Side-chain replacements in a minibinder against a Eubacteriales recombinase domain

A leucine near the target's C-terminus stood out at this site, because side chains from all three helices of the starting binder converged on it. It belonged to a largely hydrophobic helical surface, with an arginine-rich stretch elsewhere in the site. The target was a resolvase/invertase-type recombinase catalytic domain-containing protein from Eubacteriales, possibly just one domain of it, and the binder had 87 residues. All the structures and outcomes here were computed, and none was measured in an assay.

Target sequence: MEHKRTWIYCRVAYPDAHALASQQAALEAFAEKQGFEIAGTTAEQAGRLDFSRRGLTEVSNAVDAGEVDLLLVANLSRLGRDVVKTDAYLRWLEDRLVEVVCADGMVPQTATEILHELMKASVAN

Starting binder: SIYRILAIHLDPDDTAAEQIETTRNMHAFYIKELIKYTKNKIKSLLKSGKLKAAEKEANLFPKYVDGFNKIFGRLIEMVIEEDKANQ

The predicted pose of the binder on its target:
């Protein structure tokens, strides 16, 4: 079992302390089940449009400090809905050897990987 | 499927209109990525003297564009269909 220093990130779009606490508790349980070491947790109520928001900046600072091996989110859209900025953030994390795990079981793919999948799908008949 | 891969970027808490906007933004982004890829590949092939390979790649480009348009158009239709099913 790998010992991964895990940062948990939680976001809800609207003020709902119960929803935010529930998301955090579910991710903490997920991390415990996987054997991940919780190095920190960030939870915020924030709109989906700003990747410079307080909570995500907190995550980024921990990554820059070398404190994080894995970022854990409920699903990829918790980072935001801007595909350009999400891809840039995933690349930024990859360059720092930070794995992204989504508790919903989906595996994030890079823009390059998705481009090739789109190209393959476009000419398959 | 390609639709499952693309849907990872759609927020289930967003409205259908917001999911359509995200899909259109993804479409524009991947067209730009396709242009960049095609330009770089053609440049590399020409530098290597592979003229027929460069021509083949240039002829594929409009086919990729058409395919991207169809794929993202279908994703928008799926978002609309799911929204109607939930009403």
């Amino acid at each position: 079992m790998e010992h991964k220093r895990t940062w948990i990130y939680c976001r809800v779009a609207y003020p709902d302390a119960h929803a935010l606490a529930s998301q955090q508790a579910a991710l903490e349980a997920f991390a415990e089940k996987q054997g991940f070491e919780i190095a920190g947790t960030t939870a915020e109520q924030a709109g989906r449009l700003d990747f410079s928001r307080r909570g995500l900046t907190e995550v980024s600072n921990a990554v820059d400090a070398g404190e994080v091996d894995l970022l854990l989110v409920a699903n990829l859209s918790r980072l935001g809905r801007d595909v350009v900025k999400t891809d840039a953030y995933l690349r930024w994390l990859e360059d720092r050897l930070v794995e992204v795990v989504c508790a919903d079981g989906m595996v994030p793919q890079t823009a390059t990987e998705i481009l090739h999948e789109l190209m393959k799908a476009s000419v398959a008949n | 499927s390609i639709y499952r891969i693309l849907a990872i970027h759609l927020d289930p808490d967003d409205t259908a209109a917001e999911q359509i906007e995200t899909t259109r933004n993804m479409h524009a982004f991947y067209i730009k990525e396709l242009i960049k890829y095609t330009k770089n590949k053609i440049k590399s092939l020409l530098k290597s003297g592979k003229l027929k390979a460069a021509e083949k790649e240039a002829n594929l480009f409009p086919k990729y564009v058409d395919g991207f348009n169809k794929i993202f158009g279908r994703l928008i239709e799926m978002v609309i269909e799911e929204d109607k099913a939930n009403q």

Each variant was built on the best design so far, the incumbent, and compared with it. Replacements always refer to the binder.

The way I see it, Phe29→Arg was a predicted loss for binding. In the second helix, Phe29 had rested against the target's Val83, Val84 and Ala111. Arginine kept only Val84 and formed a salt bridge with target Asp87, but also came close to target Arg91. Lost hydrophobic contact and like-charge repulsion probably outweighed the new ion pair.

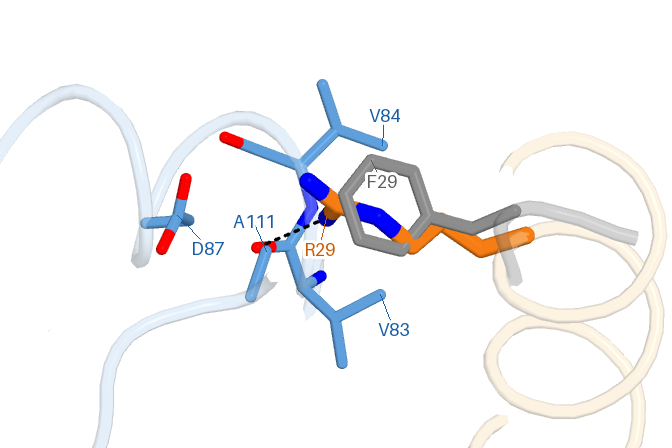
Phe29→Arg near target Val83, Val84, Asp87 and Ala111, with the old side chain gray, the new one orange and target residues blue. Dashes in these pictures mark polar contacts in a single prediction; some don't hold up in repeat predictions, and the text doesn't count them.

Incorporating Ile8→Phe, in the first helix, was predicted to reduce affinity. The ring kept isoleucine's contacts with target Leu76 and Met106 and added Asn75 and Cys102, while binder His9 reached Leu76. The extra contacts did not explain the loss, though the ring may have been an awkward fit.

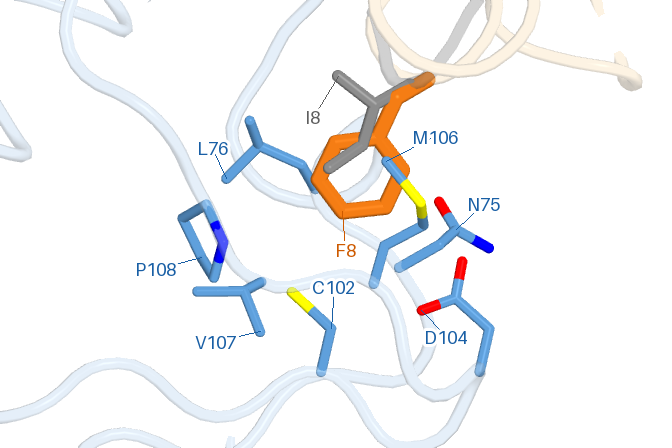
Ile8→Phe among target Asn75, Leu76, Cys102 and Met106.

After Ile2→Val + Ile8→Phe + Glu33→Phe, the binder was predicted to bind more loosely. Val2 retained the target's Glu117, Leu118 and Ala121, and Phe33 added Ala111 and Thr112 to the existing Leu115 contact. Phe8 now touched only Met106. Having already fared poorly alone, it was a reasonable suspect, but the other two were not tested separately.

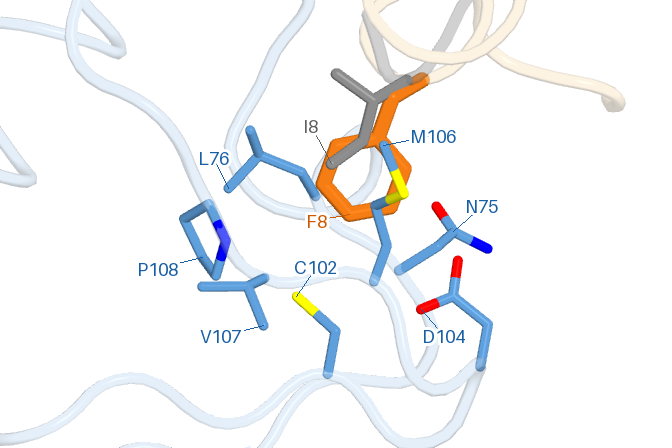
Ile8→Phe with target Leu76, Cys102 and Met106.

With Gly67→Ala, predicted binding held steady. The added methyl group in the third helix turned a glancing contact with target Ser122 into a firmer one, and binder Tyr64 also met that serine. Contacts with target Gln109, Val123 and Ala121 were lost elsewhere, so the changes may have cancelled out.

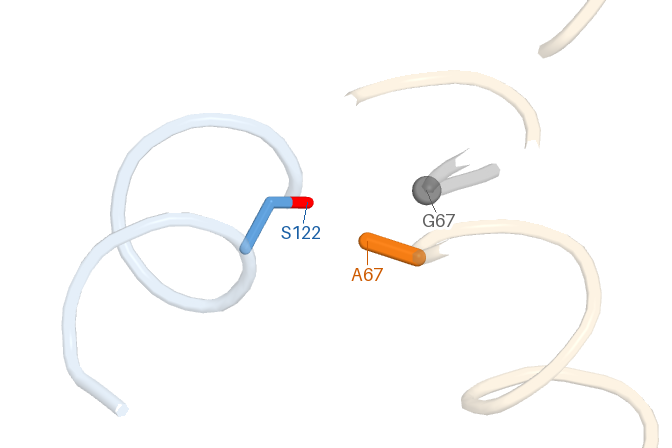
Gly67→Ala beside target Ser122.

I read His9→Asn + Asp11→Glu + Gly67→Ala as a loss for predicted binding. Asn9 gave up histidine's contact with target Val83 and only grazed Leu76 and Arg81. In the loop after the first helix, Glu11 kept the salt bridge to target Arg11 and touched Arg81, but lost Arg78 and Ser77. Since Ala67 had been neutral alone, suspicion fell on the other two.

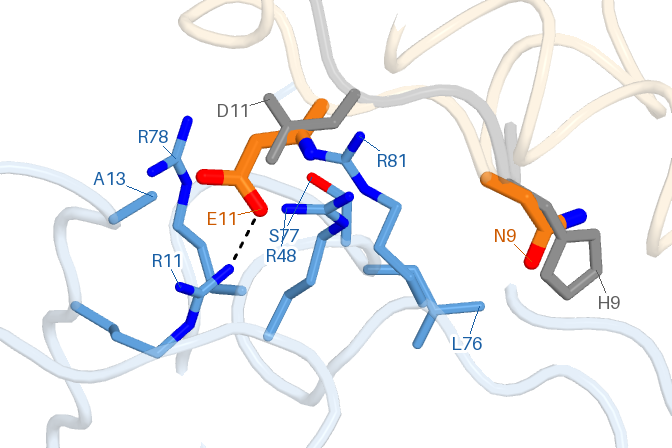
Asp11→Glu and His9→Asn near target Arg11, Leu76, Ser77, Arg78 and Arg81.

Incorporating His9→Arg + Met26→Val + Phe72→Met lowered the expected affinity. Arg9 stayed against target Val83 and gained a salt bridge with Asp87, while Val26 still touched Val83 and Met72 still touched Leu118. The contacts offered no clear cause, although the two smaller side chains may have covered their partners less well.

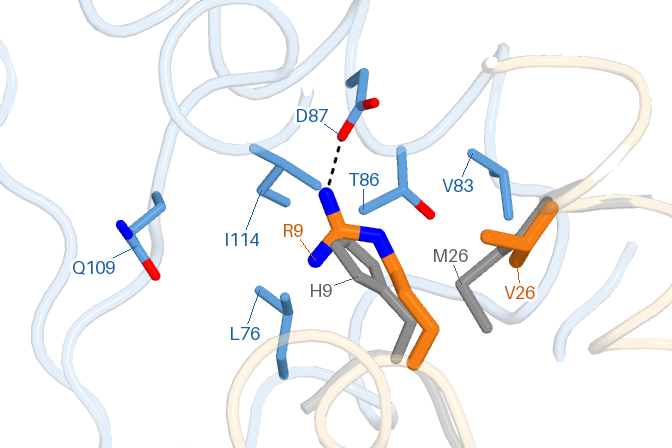
His9→Arg and Met26→Val around target Val83, Thr86 and Asp87.

After Ile8→Gln, the binder was predicted to bind tighter. Glutamine preserved the contacts with target Leu76 and Met106, and its backbone now formed a hydrogen bond with the backbone of target Ser77. Perhaps a flexible, unbranched side chain let the main chain settle closer than isoleucine or phenylalanine had. This variant became the incumbent.

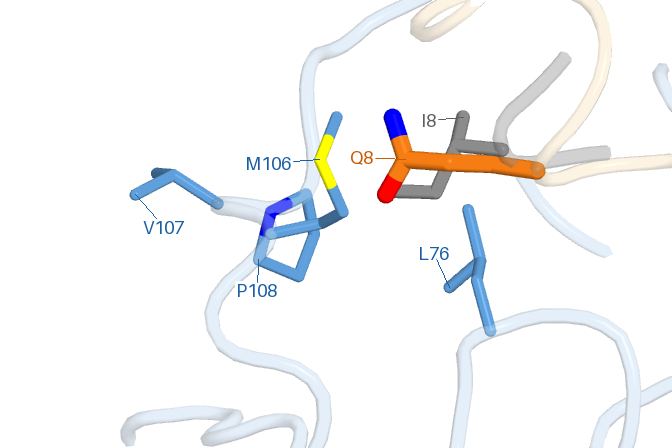
Ile8→Gln beside target Leu76 and Met106.

With Tyr64→Arg, modelled binding was essentially unchanged. Arginine in this third-helix position kept target Met119 but let go of Val123, while binder Ile71 picked up Ser122. Its long aliphatic stem apparently stood in adequately for the ring. The incumbent kept tyrosine.

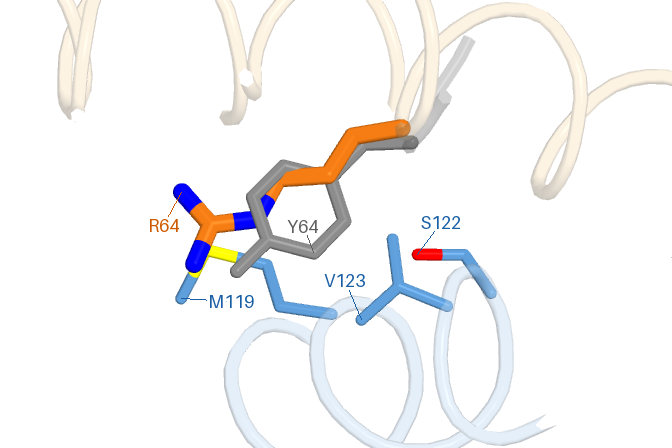
Tyr64→Arg near target Met119, Ser122 and Val123.

To my eye, Gln8→Phe + Tyr30→Val + Phe68→Asn was a large predicted loss. Phe8 reached more of the target, including Cys102, Val107 and Pro108, but the backbone bond to Ser77 vanished. In the second helix, Tyr30 had spanned target Ala111, Ile114, Leu115 and Leu118, whereas valine reached only Leu118. In the third, Phe68 had covered Leu115, Leu118 and Met119, whereas asparagine merely brushed Leu118 and Ser122. Removing two rings from the hydrophobic surface was plausibly costly, though the blame could not be divided.

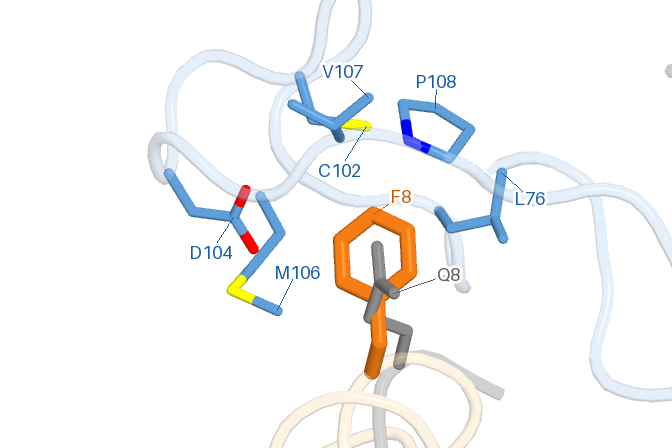
Gln8→Phe among target Leu76, Cys102, Met106, Val107 and Pro108.

Incorporating Asp11→Pro boosted predicted affinity. Aspartate's salt bridges to target Arg11 and Arg78 disappeared, and proline lay against Ser77 and Arg81 instead. Exposed salt bridges often contribute little, and proline may have held the loop in a useful shape, which the flexible glutamate tried earlier could not do. Pro11 joined Gln8 in the incumbent.

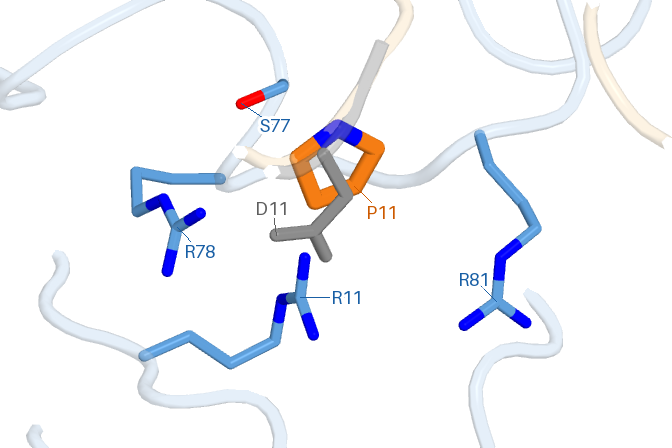
Asp11→Pro near target Arg11, Ser77, Arg78 and Arg81.

After Ile2→Ala + Asp13→Gly + Glu18→Pro, the binder was expected to bind far more loosely. At the start of the first helix, alanine lost target Glu117 and scarcely reached Leu118 and Ala121. Glycine in the loop forfeited a salt bridge to target Arg78 and a hydrogen bond to the backbone of target Ala13. Pro18, in the second helix, exchanged a hydrogen bond to target Tyr14 for a backbone one to Arg81. Any of these could have contributed.

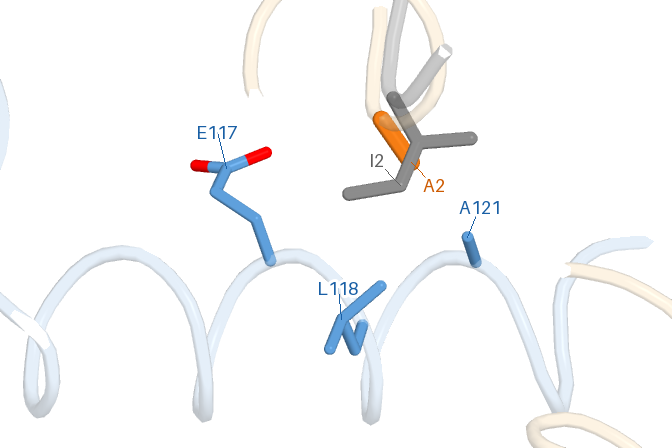
Ile2→Ala facing target Glu117, Leu118 and Ala121.

With Ile5→Thr, computed binding stayed about level. Isoleucine in the first helix had leaned on target Gln109, Ile114 and Glu117. Threonine remained against the last two and hydrogen-bonded to Gln109 and Glu117, probably trading some hydrophobic surface for polar bonds of similar worth. Ile5 stayed.

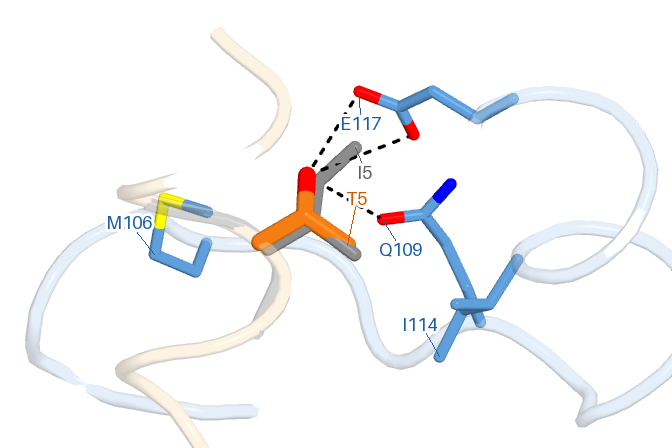
Ile5→Thr among target Gln109, Ile114 and Glu117.

As I see it, Phe68→Met was a non-event for predicted binding. Methionine lost target Leu115 and Met119 but kept Leu118, and showed a backbone hydrogen bond to Ser122. A sizeable nonpolar side chain on that leucine seemed to be enough, and the incumbent retained Phe68.

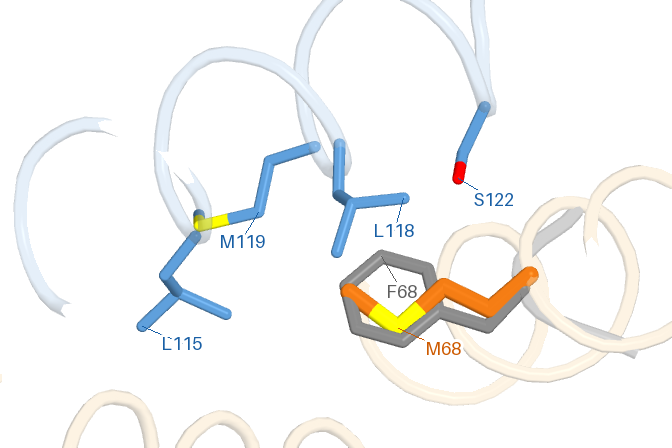
Phe68→Met with target Leu115, Leu118, Met119 and Ser122.

Incorporating Tyr64→Arg, now alongside Pro11, did not appreciably alter the expected affinity. As before, target Met119 was kept, Val123 was lost and binder Ile71 gained Ser122, which suggested that the Val123 contact was dispensable.

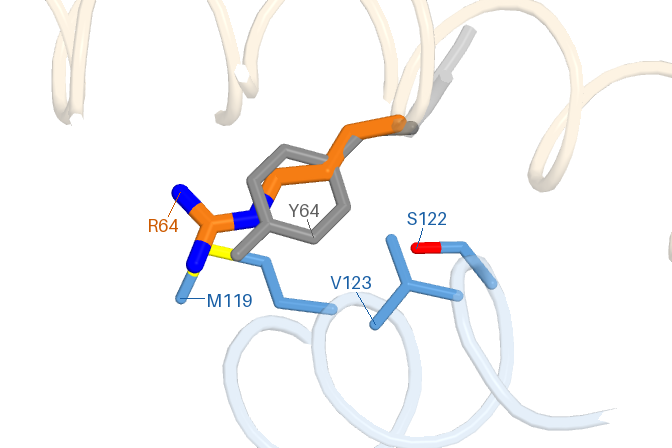
Tyr64→Arg next to target Met119, Ser122 and Val123.

After His9→Phe + Phe29→Tyr + Tyr30→Phe, the binder was predicted to bind tighter. His9 had touched target Val83 and Thr86, and phenylalanine extended this to Leu76, Arg81 and Ile114. Tyr29 kept only Val84, losing Val83 and Ala111. Phe30 also lost Ala111 but held Val83, Ile114, Leu115 and Leu118. A nonpolar ring at position 9 looked well suited to these mostly greasy neighbours, but no variant isolated it. All three replacements entered the incumbent.

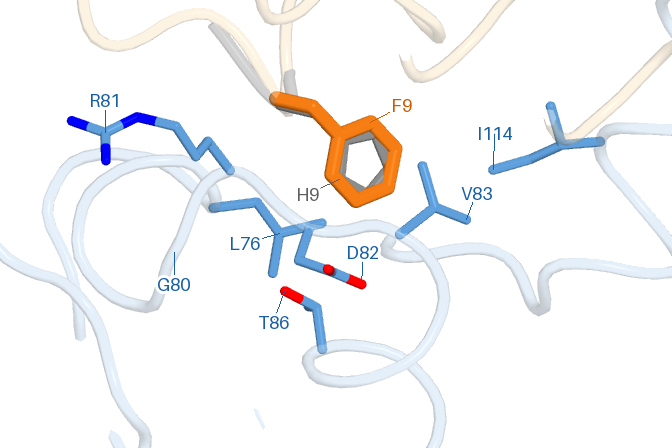
His9→Phe among target Leu76, Arg81, Val83, Thr86 and Ile114.

With Ile2→Met + Leu6→His + Phe68→Met, predicted binding weakened sharply. Met2 kept target Leu118 but lost Glu117 and Ala121. Nearby, Leu6 had lightly touched target Ile114 and Leu118, and histidine made no lasting contact. Met68 again shed Leu115 and Met119. Farther away, the binder gained salt bridges to target Arg48 but lost its hydrogen bond to Tyr14. Met68 had been tolerated alone, pointing to the first-helix replacements or their combination with it.

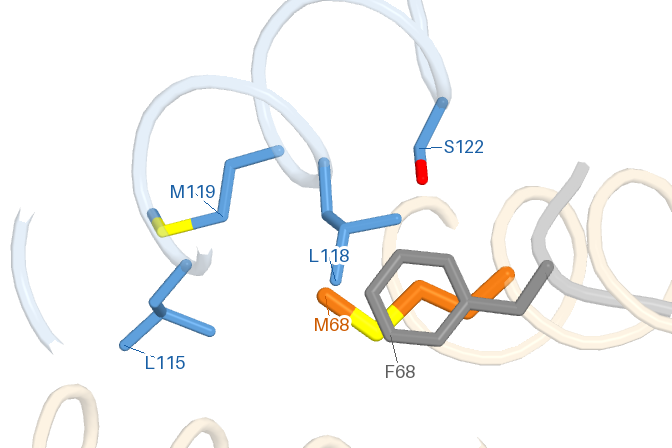
Phe68→Met against target Leu115, Leu118, Met119 and Ser122.

For me, Leu10→Thr counted as a predicted loss. This loop leucine had only skimmed target Ser77, and threonine had no persistent partner. Binder Asp13 also stopped resting against target Ala13, so the effect may have come indirectly through loop shape.

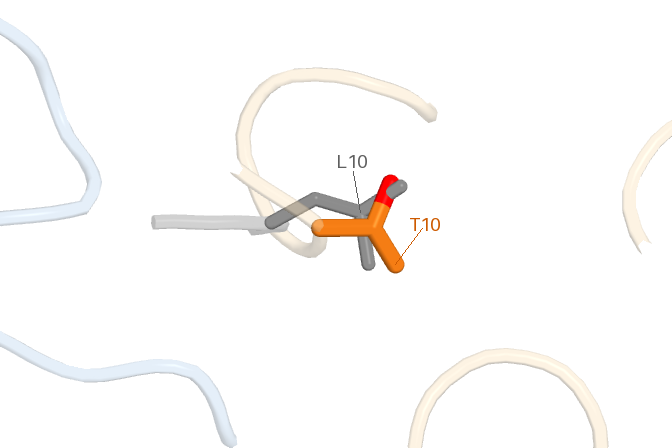
Leu10→Thr, with no target residue close enough to be drawn.

The best design overall carried Ile8→Gln + His9→Phe + Asp11→Pro + Phe29→Tyr + Tyr30→Phe. It was predicted to bind far better than the starting binder, with a confidently modelled interface.

Final binder: SIYRILAQFLPPDDTAAEQIETTRNMHAYFIKELIKYTKNKIKSLLKSGKLKAAEKEANLFPKYVDGFNKIFGRLIEMVIEEDKANQ

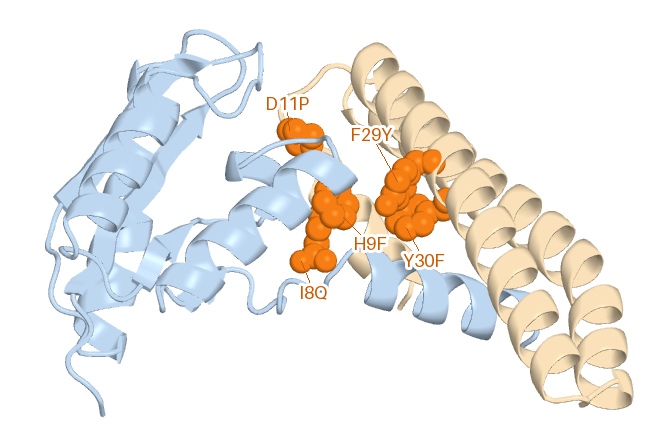
The final complex, with the target pale blue, the binder pale orange and side chains that differ from the start as orange spheres.

For this target, the predictions favored substantial nonpolar side chains over its Ile114, Leu115, Leu118 and Met119, supplied chiefly by binder Ile2, Phe30, Phe68, Ile71 and Phe72. They also favored aromatic rings at binder positions 9 and 29, by target Leu76, Val83 and Val84, although the final rings there were tested only as part of a group. Near target Ser77, the preference was for Gln8 with its backbone hydrogen bond, followed by Leu10 and Pro11, while Asp13, Asp14 and Glu18 offered polar partners to target Arg78, Arg81 and Tyr14. Binder Thr5, Arg64, Ala67 and Met68 were each tolerated without gain.

The predictions argued against Phe8, Thr10 and Arg29 in the binder and, less directly, against combinations that put small side chains at positions 2, 13, 30 and 68 or histidine at 6. Neither extra contacts nor new salt bridges reliably meant better predicted binding.